User: How can a binder cover exposed phenylalanines and leucines while also satisfying the lysines, arginines and backbone groups around them? That is the problem at this site on a YfiR family protein from a Burkholderiaceae bacterium.

Target: MTKQALTRMLRRALVAVWLMPCLAAAQSVQENTLKAAFVYNFALFTEWPKKTSNAADSLTICFHADSDMRDVLGALDGKPVRNMVLKTRVLGALEQEVVNCNVLFIDRRDRHHWHAIRKKLAGTGVLTVTDDEDIGRGGAMIALSLSGSKMVFDIDQSAARQAGLVLSSKLLRLARTVR

Starting minibinder: GREELRAELKEIAAELRKSDDPRARRVGEAIEYLIKIYPDEESLRKILSILKDGEAEVLLKFYAMQQGESPEEAQ

Backbone model:
């Protein structure tokens, strides 16, 4: 076996290793596109408390800049939500001003900050949506999960009611579990 | 049980697929899809109860969500 043949075999093995992450990224994009569609519909099925002054004509979905969902959630910008326009807001990695959101998407990158975030959001009327199991058990209002090829979601209605949010009975009927 | 619910929903879907109404045919398509991917008894009961309440639009919306479509495209 020549040194050139061995080198070519090693290069092919290294290329194969690099291609495996690319396949995972493509699968994650399809999954994240589906999650974004669910997040958008959660906004459609939620009513926020009325404000006493010039109500915004927009509904804001927030997510952190380092979220795997950044691009697919950002693509929701400008879509209609009833009589409002959906706006997306990218939060800086250290940004903690989440109270100005109507919807906050939280993933595993926020897991160790979740209790602090939840405390800040108490009484503020922000719908919290996660795809992380621990954050869901930790009191996020809607928890998405993928089981095989089907998307399911669990709702903590008590948490949503405590925030003054009204979740449509139609959405509640579609949930896997409601607490 | 589950097999009875599944059979009933298949019958409803089959009748809807024969309808002259395009919207009724779409509801039939949605039922066939949803019972395939949500075969558990609890999910089948939810689907049937939504239909009996006359809220087929909820199933059409859920069908679109499962396919990654925007609500605009599903309307």
């Amino acid at each position: 076996m020549t040194k050139q043949a061995l080198t070519r075999m090693l290069r092919r093995a290294l290329v194969a290793v690099w291609l495996m992450p690319c396949l995972a990224a493509a699968q994650s994009v399809q999954e994240n596109t589906l999650k974004a569609a669910f997040v958008y519909n959660f906004a459609l099925f939620t009513e926020w408390p009325k404000k006493t002054s010039n109500a915004a004509d927009s509904l804001t979905i927030c997510f952190h800049a380092d979220s795997d969902m950044r691009d697919v959630l950002g693509a929701l910008d400008g879509k209609p939500v009833r009589n409002m326009v959906l706006k997306t807001r990218v939060l800086g990695a250290l940004e903690q001003e989440v109270v100005n959101c109507n919807v906050l998407f939280i993933d595993r990158r926020d897991r160790h900050h979740w209790h602090a975030i939840r405390k800040k959001l108490a009484g503020t009327g922000v719908l919290t949506v996660t795809d992380d199991e621990d954050i869901g058990r930790g009191g996020a209002m809607i928890a998405l999960s993928l089981s095989g090829s089907k998307m399911v979601f669990d709702i903590d209605q008590s948490a949503a009611r405590q925030a003054g949010l009204v979740l449509s009975s139609k959405l509640l009927r579609l949930a896997r579990t409601v607490r | 049980g589950r097999e009875e619910l599944r059979a009933e929903l298949k019958e409803i879907a089959a009748e809807l697929r024969k309808s002259d109404d395009p919207r009724a045919r779409r509801v039939g398509e949605a039922i066939e899809y949803l019972i395939k991917i949500y075969p558990d008894e609890e999910s089948l009961r939810k689907i049937l109860s939504i239909l009996k309440d006359g809220e087929a639009e909820v199933l059409l919306k859920f069908y679109a969500m499962q396919q990654g479509e925007s609500p605009e495209e599903a309307q």

Advisor: It has to bury nonpolar surface without stranding polar groups. All structures and binding effects here are computed estimates that only experiments could confirm.

User: Binder Phe62 rests against target Phe38 and Leu174, Gln66 hydrogen-bonds to the target's Met151 backbone, and Glu42 has no steady contact. Assume p.Glu42Ser/p.Phe62Tyr/p.Gln66His is introduced. Is binding predicted to drop?

Advisor: Yes, it is predicted to drop, and no reliable complex emerges. A hydroxyl among nonpolar groups or a disrupted backbone bond could be responsible.

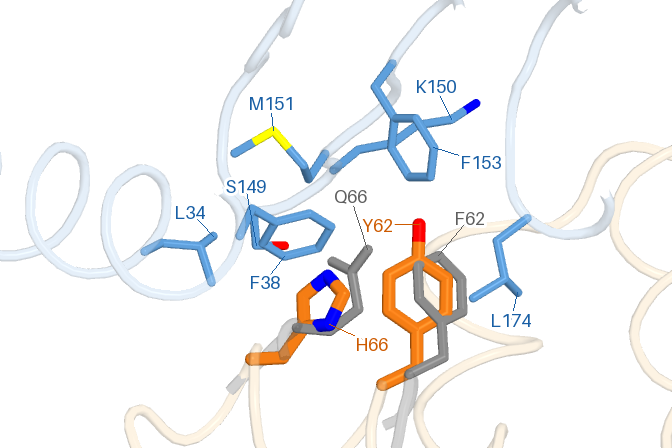
Changes p.Phe62Tyr/p.Gln66His near target Phe38, Met151 and Leu174, with old side chains gray, new ones orange and target residues blue. In every panel, a dashed line is a polar contact in that particular model; the discussion ignores those that don't recur across predictions.

User: Binder Lys46 hydrogen-bonds to the target's Ala175 backbone. Could p.Lys46Glu give a tighter hold?

Advisor: No, a looser hold is predicted, with uncertain placement. Glutamate cannot donate a hydrogen bond to a backbone carbonyl, which probably matters here.

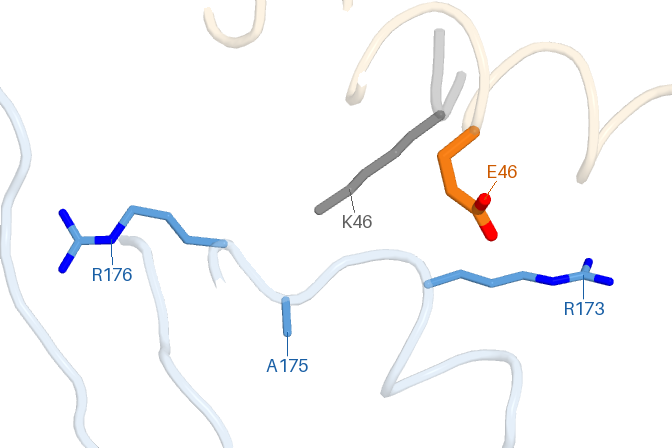
Change p.Lys46Glu near target Arg173, Ala175 and Arg176.

User: How does p.Glu42Ala/p.Lys46Gln/p.Lys61Asn fare? Besides Glu42 and Lys46, it replaces binder Lys61, which lies against target Phe45.

Advisor: It is predicted to fare worse, with no dependable docking. Losing either lysine's reach or charge may contribute.

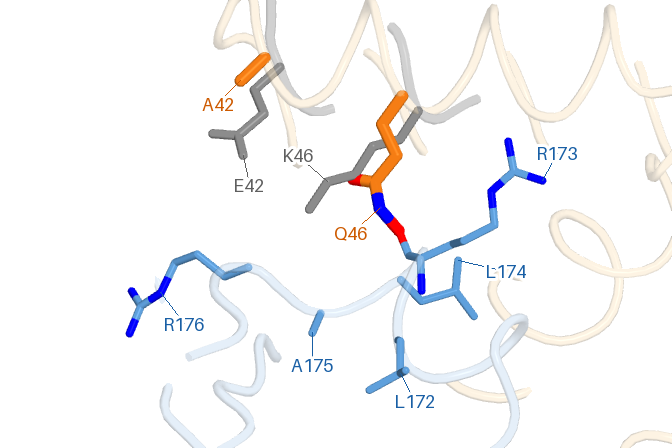
Changes p.Glu42Ala/p.Lys46Gln near target Arg173 and Ala175.

User: Should p.Gln66Ser, replacing the glutamine bonded to target Met151, bind worse?

Advisor: Yes, weaker binding is expected, and the geometry is unresolved. Serine may be too short to reach that backbone.

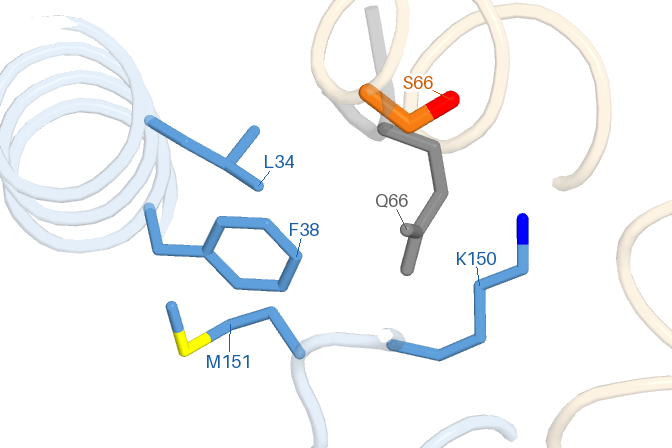
Change p.Gln66Ser near target Phe38 and Met151.

User: Binder Glu55 forms a salt bridge with target Arg173. Gain, loss or no change from p.Glu55Gln?

Advisor: A predicted loss, without a settled binding mode. Glutamine is similar in size but neutral, suggesting that the charge matters.

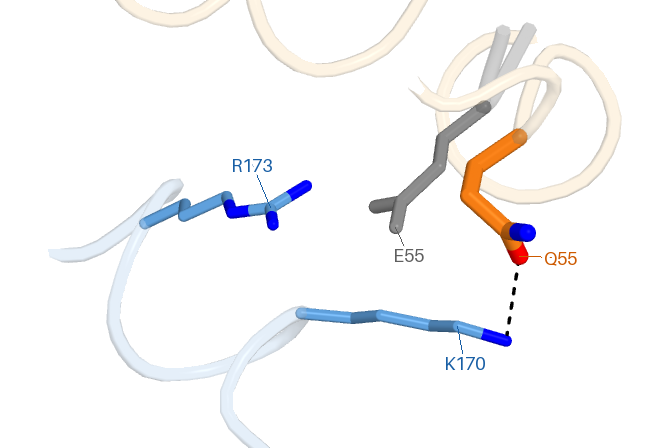
Change p.Glu55Gln near target Lys170 and Arg173.

User: Binder Asp40 only grazes target Lys150. Assume p.Asp40Tyr/p.Lys46Asp/p.Phe62Tyr, which also alters the partners of target Ala175 and Phe38. Does predicted binding drop?

Advisor: Yes, it is predicted to drop, leaving the arrangement uncertain. Aspartate cannot replace lysine as a donor, though the other changes may contribute.

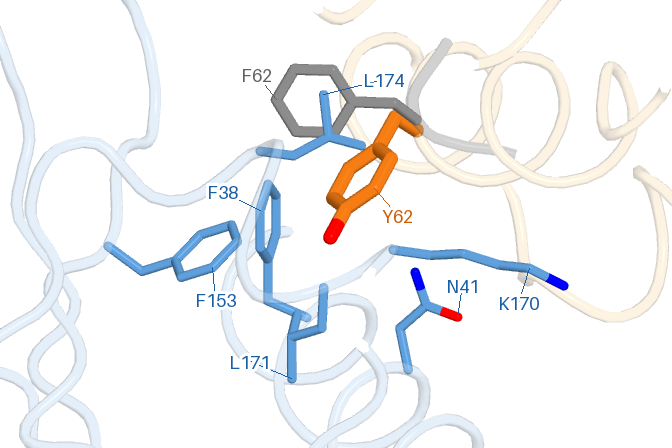
Change p.Phe62Tyr near target Phe38, Phe153 and Leu174.

User: Could p.Lys46Tyr alone, at the bond to target Ala175, tighten the hold?

Advisor: No, the modelled hold loosens, and no trustworthy pose appears. Tyrosine can donate a hydrogen bond, so lysine's flexibility or charge probably counts too.

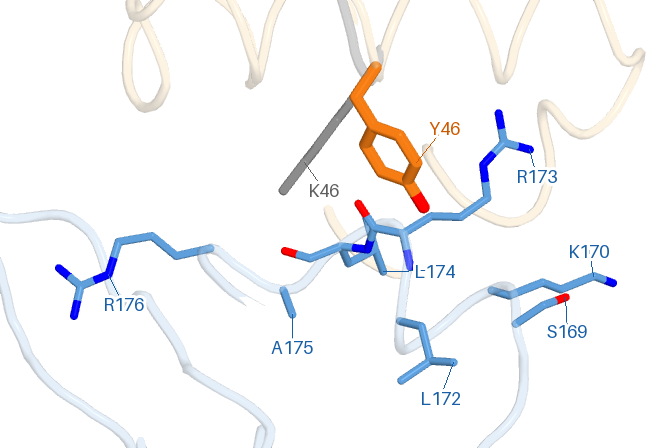
Change p.Lys46Tyr overlaid on the earlier pose, near target Arg173 and Ala175.

User: Binder Pro71 sits against target Tyr40 and Leu44. How does p.Lys46Glu/p.Pro71Asp fare, again replacing that backbone-bonding lysine?

Advisor: Worse, by prediction, with no clear placement. Glu46 is already unfavorable alone, so the effect of Asp71 is unknown. The starting design remains the current lead.

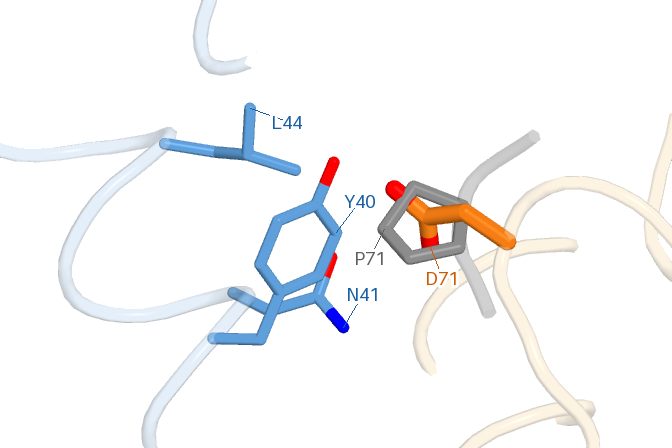
Change p.Pro71Asp near target Tyr40, Asn41 and Leu44.

User: Should p.Phe62Ala/p.Pro71Ala bind worse? It removes the rings touching target Phe38 and Leu174, and Tyr40 and Leu44, respectively.

Advisor: No, it is predicted to bind better and becomes the current lead. Binder Ala62 still touches target Leu174, Ala71 and Met65 meet target Phe45, and the Glu69 and Ala71 backbones hydrogen-bond to target Asn41. Binder Lys46 adds a bond to the target's Arg173 backbone. Together, the smaller residues may let the binder settle differently.

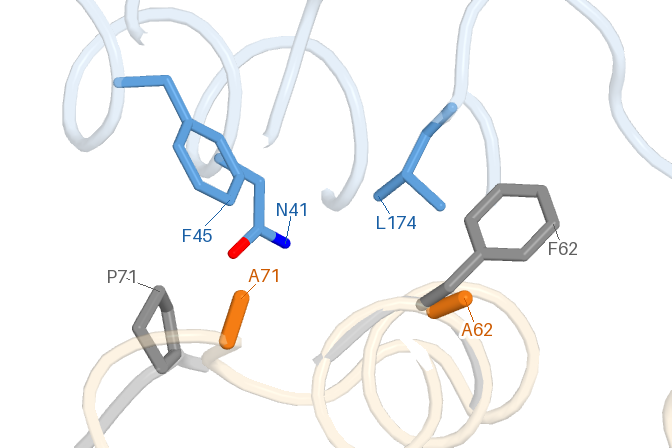
Changes p.Phe62Ala/p.Pro71Ala near target Asn41, Phe45 and Leu174, with the old binder overlaid on the new pose.

User: Binder Lys61 now contacts target Phe45 and Lys170. Gain, loss or no change from p.Lys61Tyr?

Advisor: A large predicted loss. No credible complex forms in the prediction, so contacts cannot explain it.

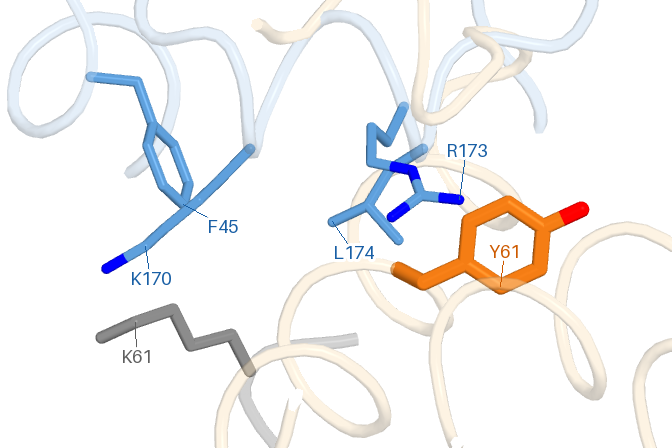
Change p.Lys61Tyr overlaid on the earlier pose, near target Phe45 and Lys170.

User: Binder Pro39 brushes target Lys150, Met65 covers target Phe38, Asn41 and Phe45, and Glu72 touches target Leu44. Assume p.Pro39Leu/p.Met65Ala/p.Glu72Tyr. Does binding drop?

Advisor: Yes, it is predicted to drop sharply, with the docking in doubt. Trimming methionine plausibly leaves a gap, but its effect is not isolated.

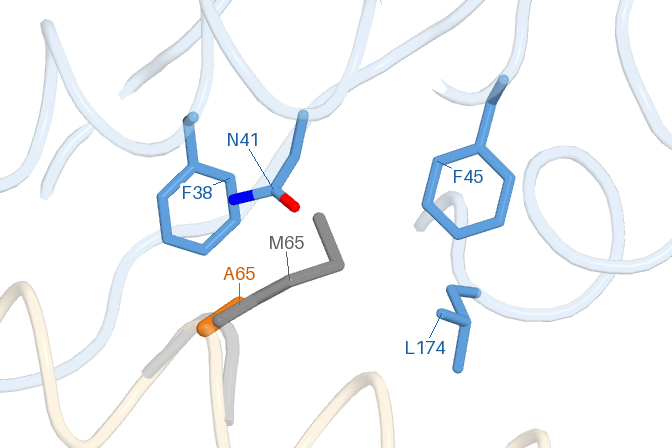
Change p.Met65Ala overlaid on the earlier pose, near target Phe38, Asn41 and Phe45.

User: Could p.Ala56Pro/p.Lys61Tyr/p.Ser70Pro tighten the hold? Binder Ala56 has no steady contact, Lys61 meets target Phe45 and Lys170, and Ser70 skims target Tyr40, Asn41 and Leu44.

Advisor: Yes, a tighter hold is predicted, making this the current lead. Binder Tyr61 keeps lysine's partners and Pro70 rests on target Tyr40, although Met65 loses target Phe45. Since tyrosine alone is strongly unfavorable, one or both prolines may shape the backbone to accommodate it.

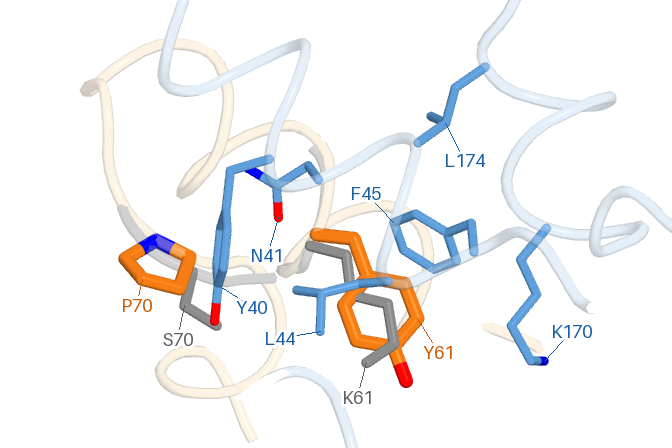
Changes p.Lys61Tyr/p.Ser70Pro near target Tyr40, Phe45 and Lys170.

User: How does p.Glu11Arg/p.Leu16Tyr/p.Leu60Thr fare? None of the old residues steadily touches the target.

Advisor: It is predicted to fare better, and all three changes carry forward. The new residues make no steady contact either, and binder Glu72 loses target Leu44. The contacts do not explain this gain.

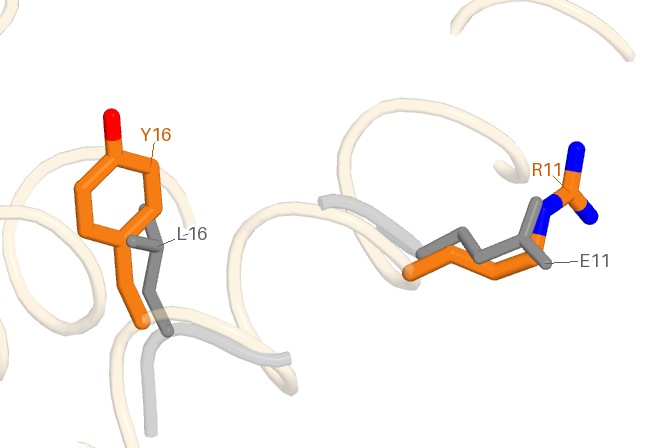
Changes p.Glu11Arg/p.Leu16Tyr, with no target residue close enough to draw.

User: Binder Lys46 bonds to the target's Arg173 and Ala175 backbones, Glu55 pairs with target Arg173, and Ala71 contacts target Asn41 and Phe45. Should p.Lys46Leu/p.Glu55Asp/p.Ala71Glu bind worse than the current lead?

Advisor: Yes, far worse by prediction, with no reliable orientation. Leucine's side chain cannot hydrogen-bond, aspartate has less reach, and glutamate puts charge beside an aromatic ring. Any of these could contribute.

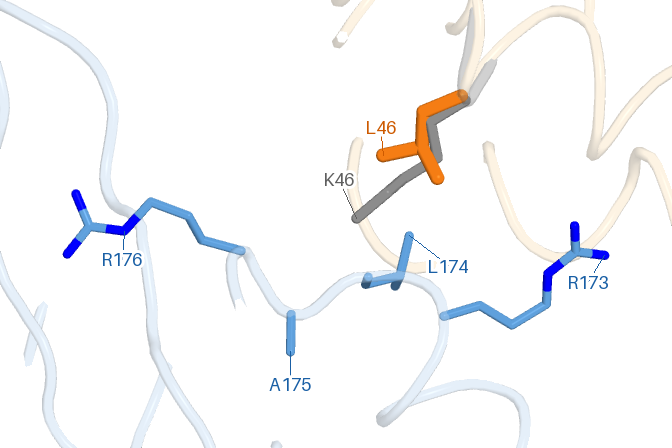
Change p.Lys46Leu overlaid on the earlier pose, near target Arg173 and Ala175.

User: Binder Met65 lies against target Phe38 and Asn41. Gain, loss or no change from p.Met65Trp?

Advisor: A large computed loss. Yet tryptophan keeps both partners, adds target Phe45, Phe153, Leu171 and Leu174, and hydrogen-bonds to target Asn41. These contacts do not explain the loss, though the bulky ring might strain the fit.

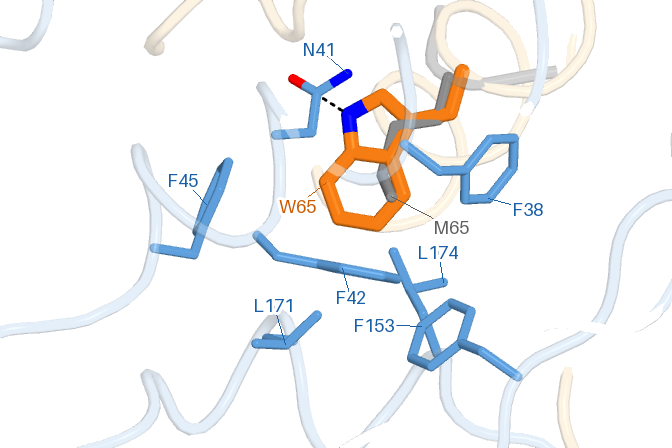
Change p.Met65Trp near target Phe38, Asn41, Phe45 and Phe153.

User: Binder Glu57 forms a salt bridge with target Lys170, Val58 touches target Lys170 and Leu174, and Gln75 has no steady partner. Assume p.Glu57Asp/p.Val58Lys/p.Gln75Glu. Does binding drop?

Advisor: Yes, a steep drop is predicted, and placement becomes uncertain. The new lysine may repel target Lys170, while the shorter acid may weaken the bridge.

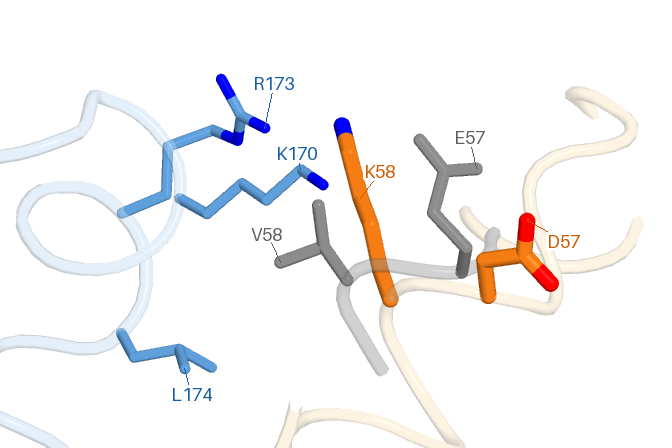
Changes p.Glu57Asp/p.Val58Lys near target Lys170 and Leu174.

User: Could p.Met65Ile/p.Glu69His tighten the hold? Binder Met65 touches target Phe38 and Asn41, and the Glu69 backbone bonds to that asparagine.

Advisor: No, a much looser hold is predicted. Both replacements keep those contacts, but binder Gln66 loses its contact with target Phe38 and its bond to target Met151. Branched isoleucine may displace its neighbor, though histidine could also matter.

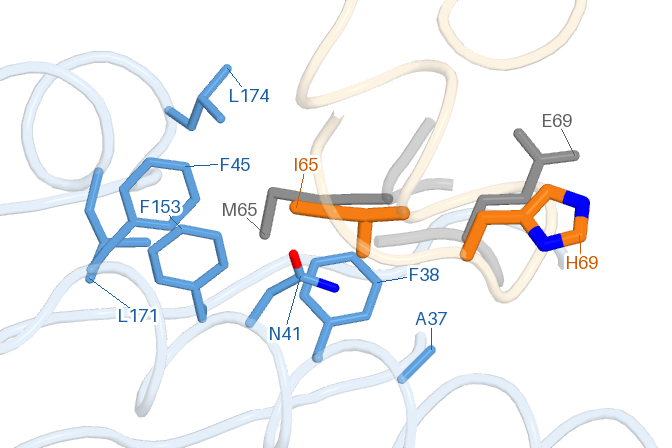
Changes p.Met65Ile/p.Glu69His near target Phe38 and Asn41.

User: Binder Tyr38 leans on target Lys150 and hydrogen-bonds to the target's Met151 backbone. How does the p.Tyr38Ser variant fare?

Advisor: It is predicted to fare better and is kept. Serine makes no steady contact, so the reason is unclear; removing the ring may let nearby residues settle.

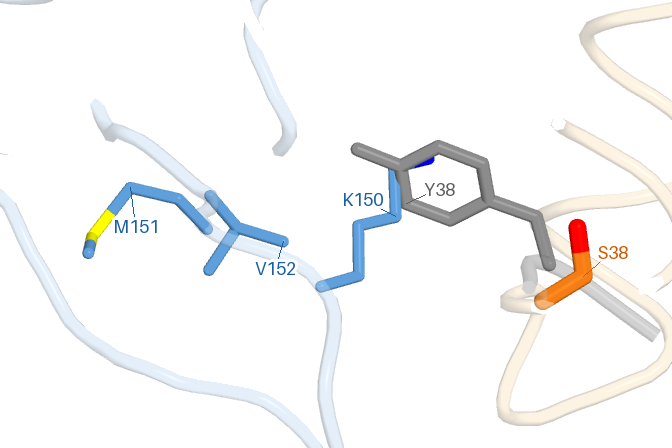
Change p.Tyr38Ser near target Lys150, Met151 and Val152.

User: Which design is best overall, and what does this target want?

Advisor: The best, predicted to bind far better than the start, is: GREELRAELKRIAAEYRKSDDPRARRVGEAIEYLIKISPDEESLRKILSILKDGEPEVLTYAYAMQQGEPAEEAQ

It carries p.Glu11Arg/p.Leu16Tyr/p.Tyr38Ser/p.Ala56Pro/p.Leu60Thr/p.Lys61Tyr/p.Phe62Ala/p.Ser70Pro/p.Pro71Ala.

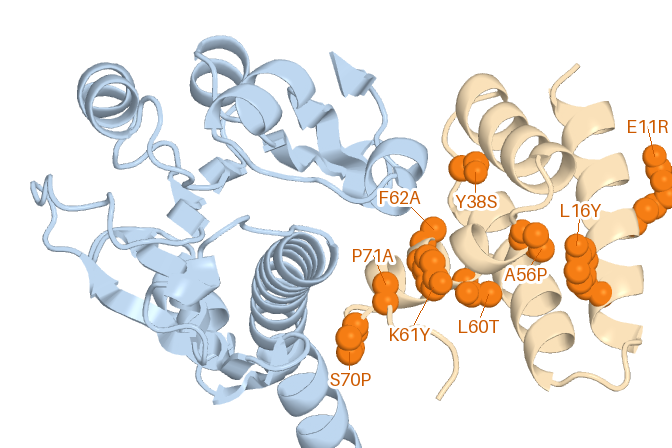
The whole final complex, with the target pale blue, the binder pale orange and side chains differing from the start as orange spheres.

The predictions favor acidic partners for the target's basic side chains: binder Asp53 and Glu55 for target Arg173, and Glu57 for target Lys170. For the target's exposed backbone, they favor long, flexible donors, with binder Lys46 reaching Arg173 and Ala175, and binder Gln66 reaching Met151.

Over the nonpolar patch, they favor moderate bulk: binder Val58 on target Leu174 and unbranched Met65 on target Phe38. Elsewhere on the binder, they prefer Ala62 with Ala71, small Ser38, and Tyr61 against target Phe45 when Pro56 and Pro70 accompany it.

They argue against replacing binder Lys46, neutralizing Glu55, shortening Gln66 or enlarging Met65 and, less certainly, against small or branched residues at 65 or positive charge at 58. At this site, more contacts need not mean stronger predicted binding.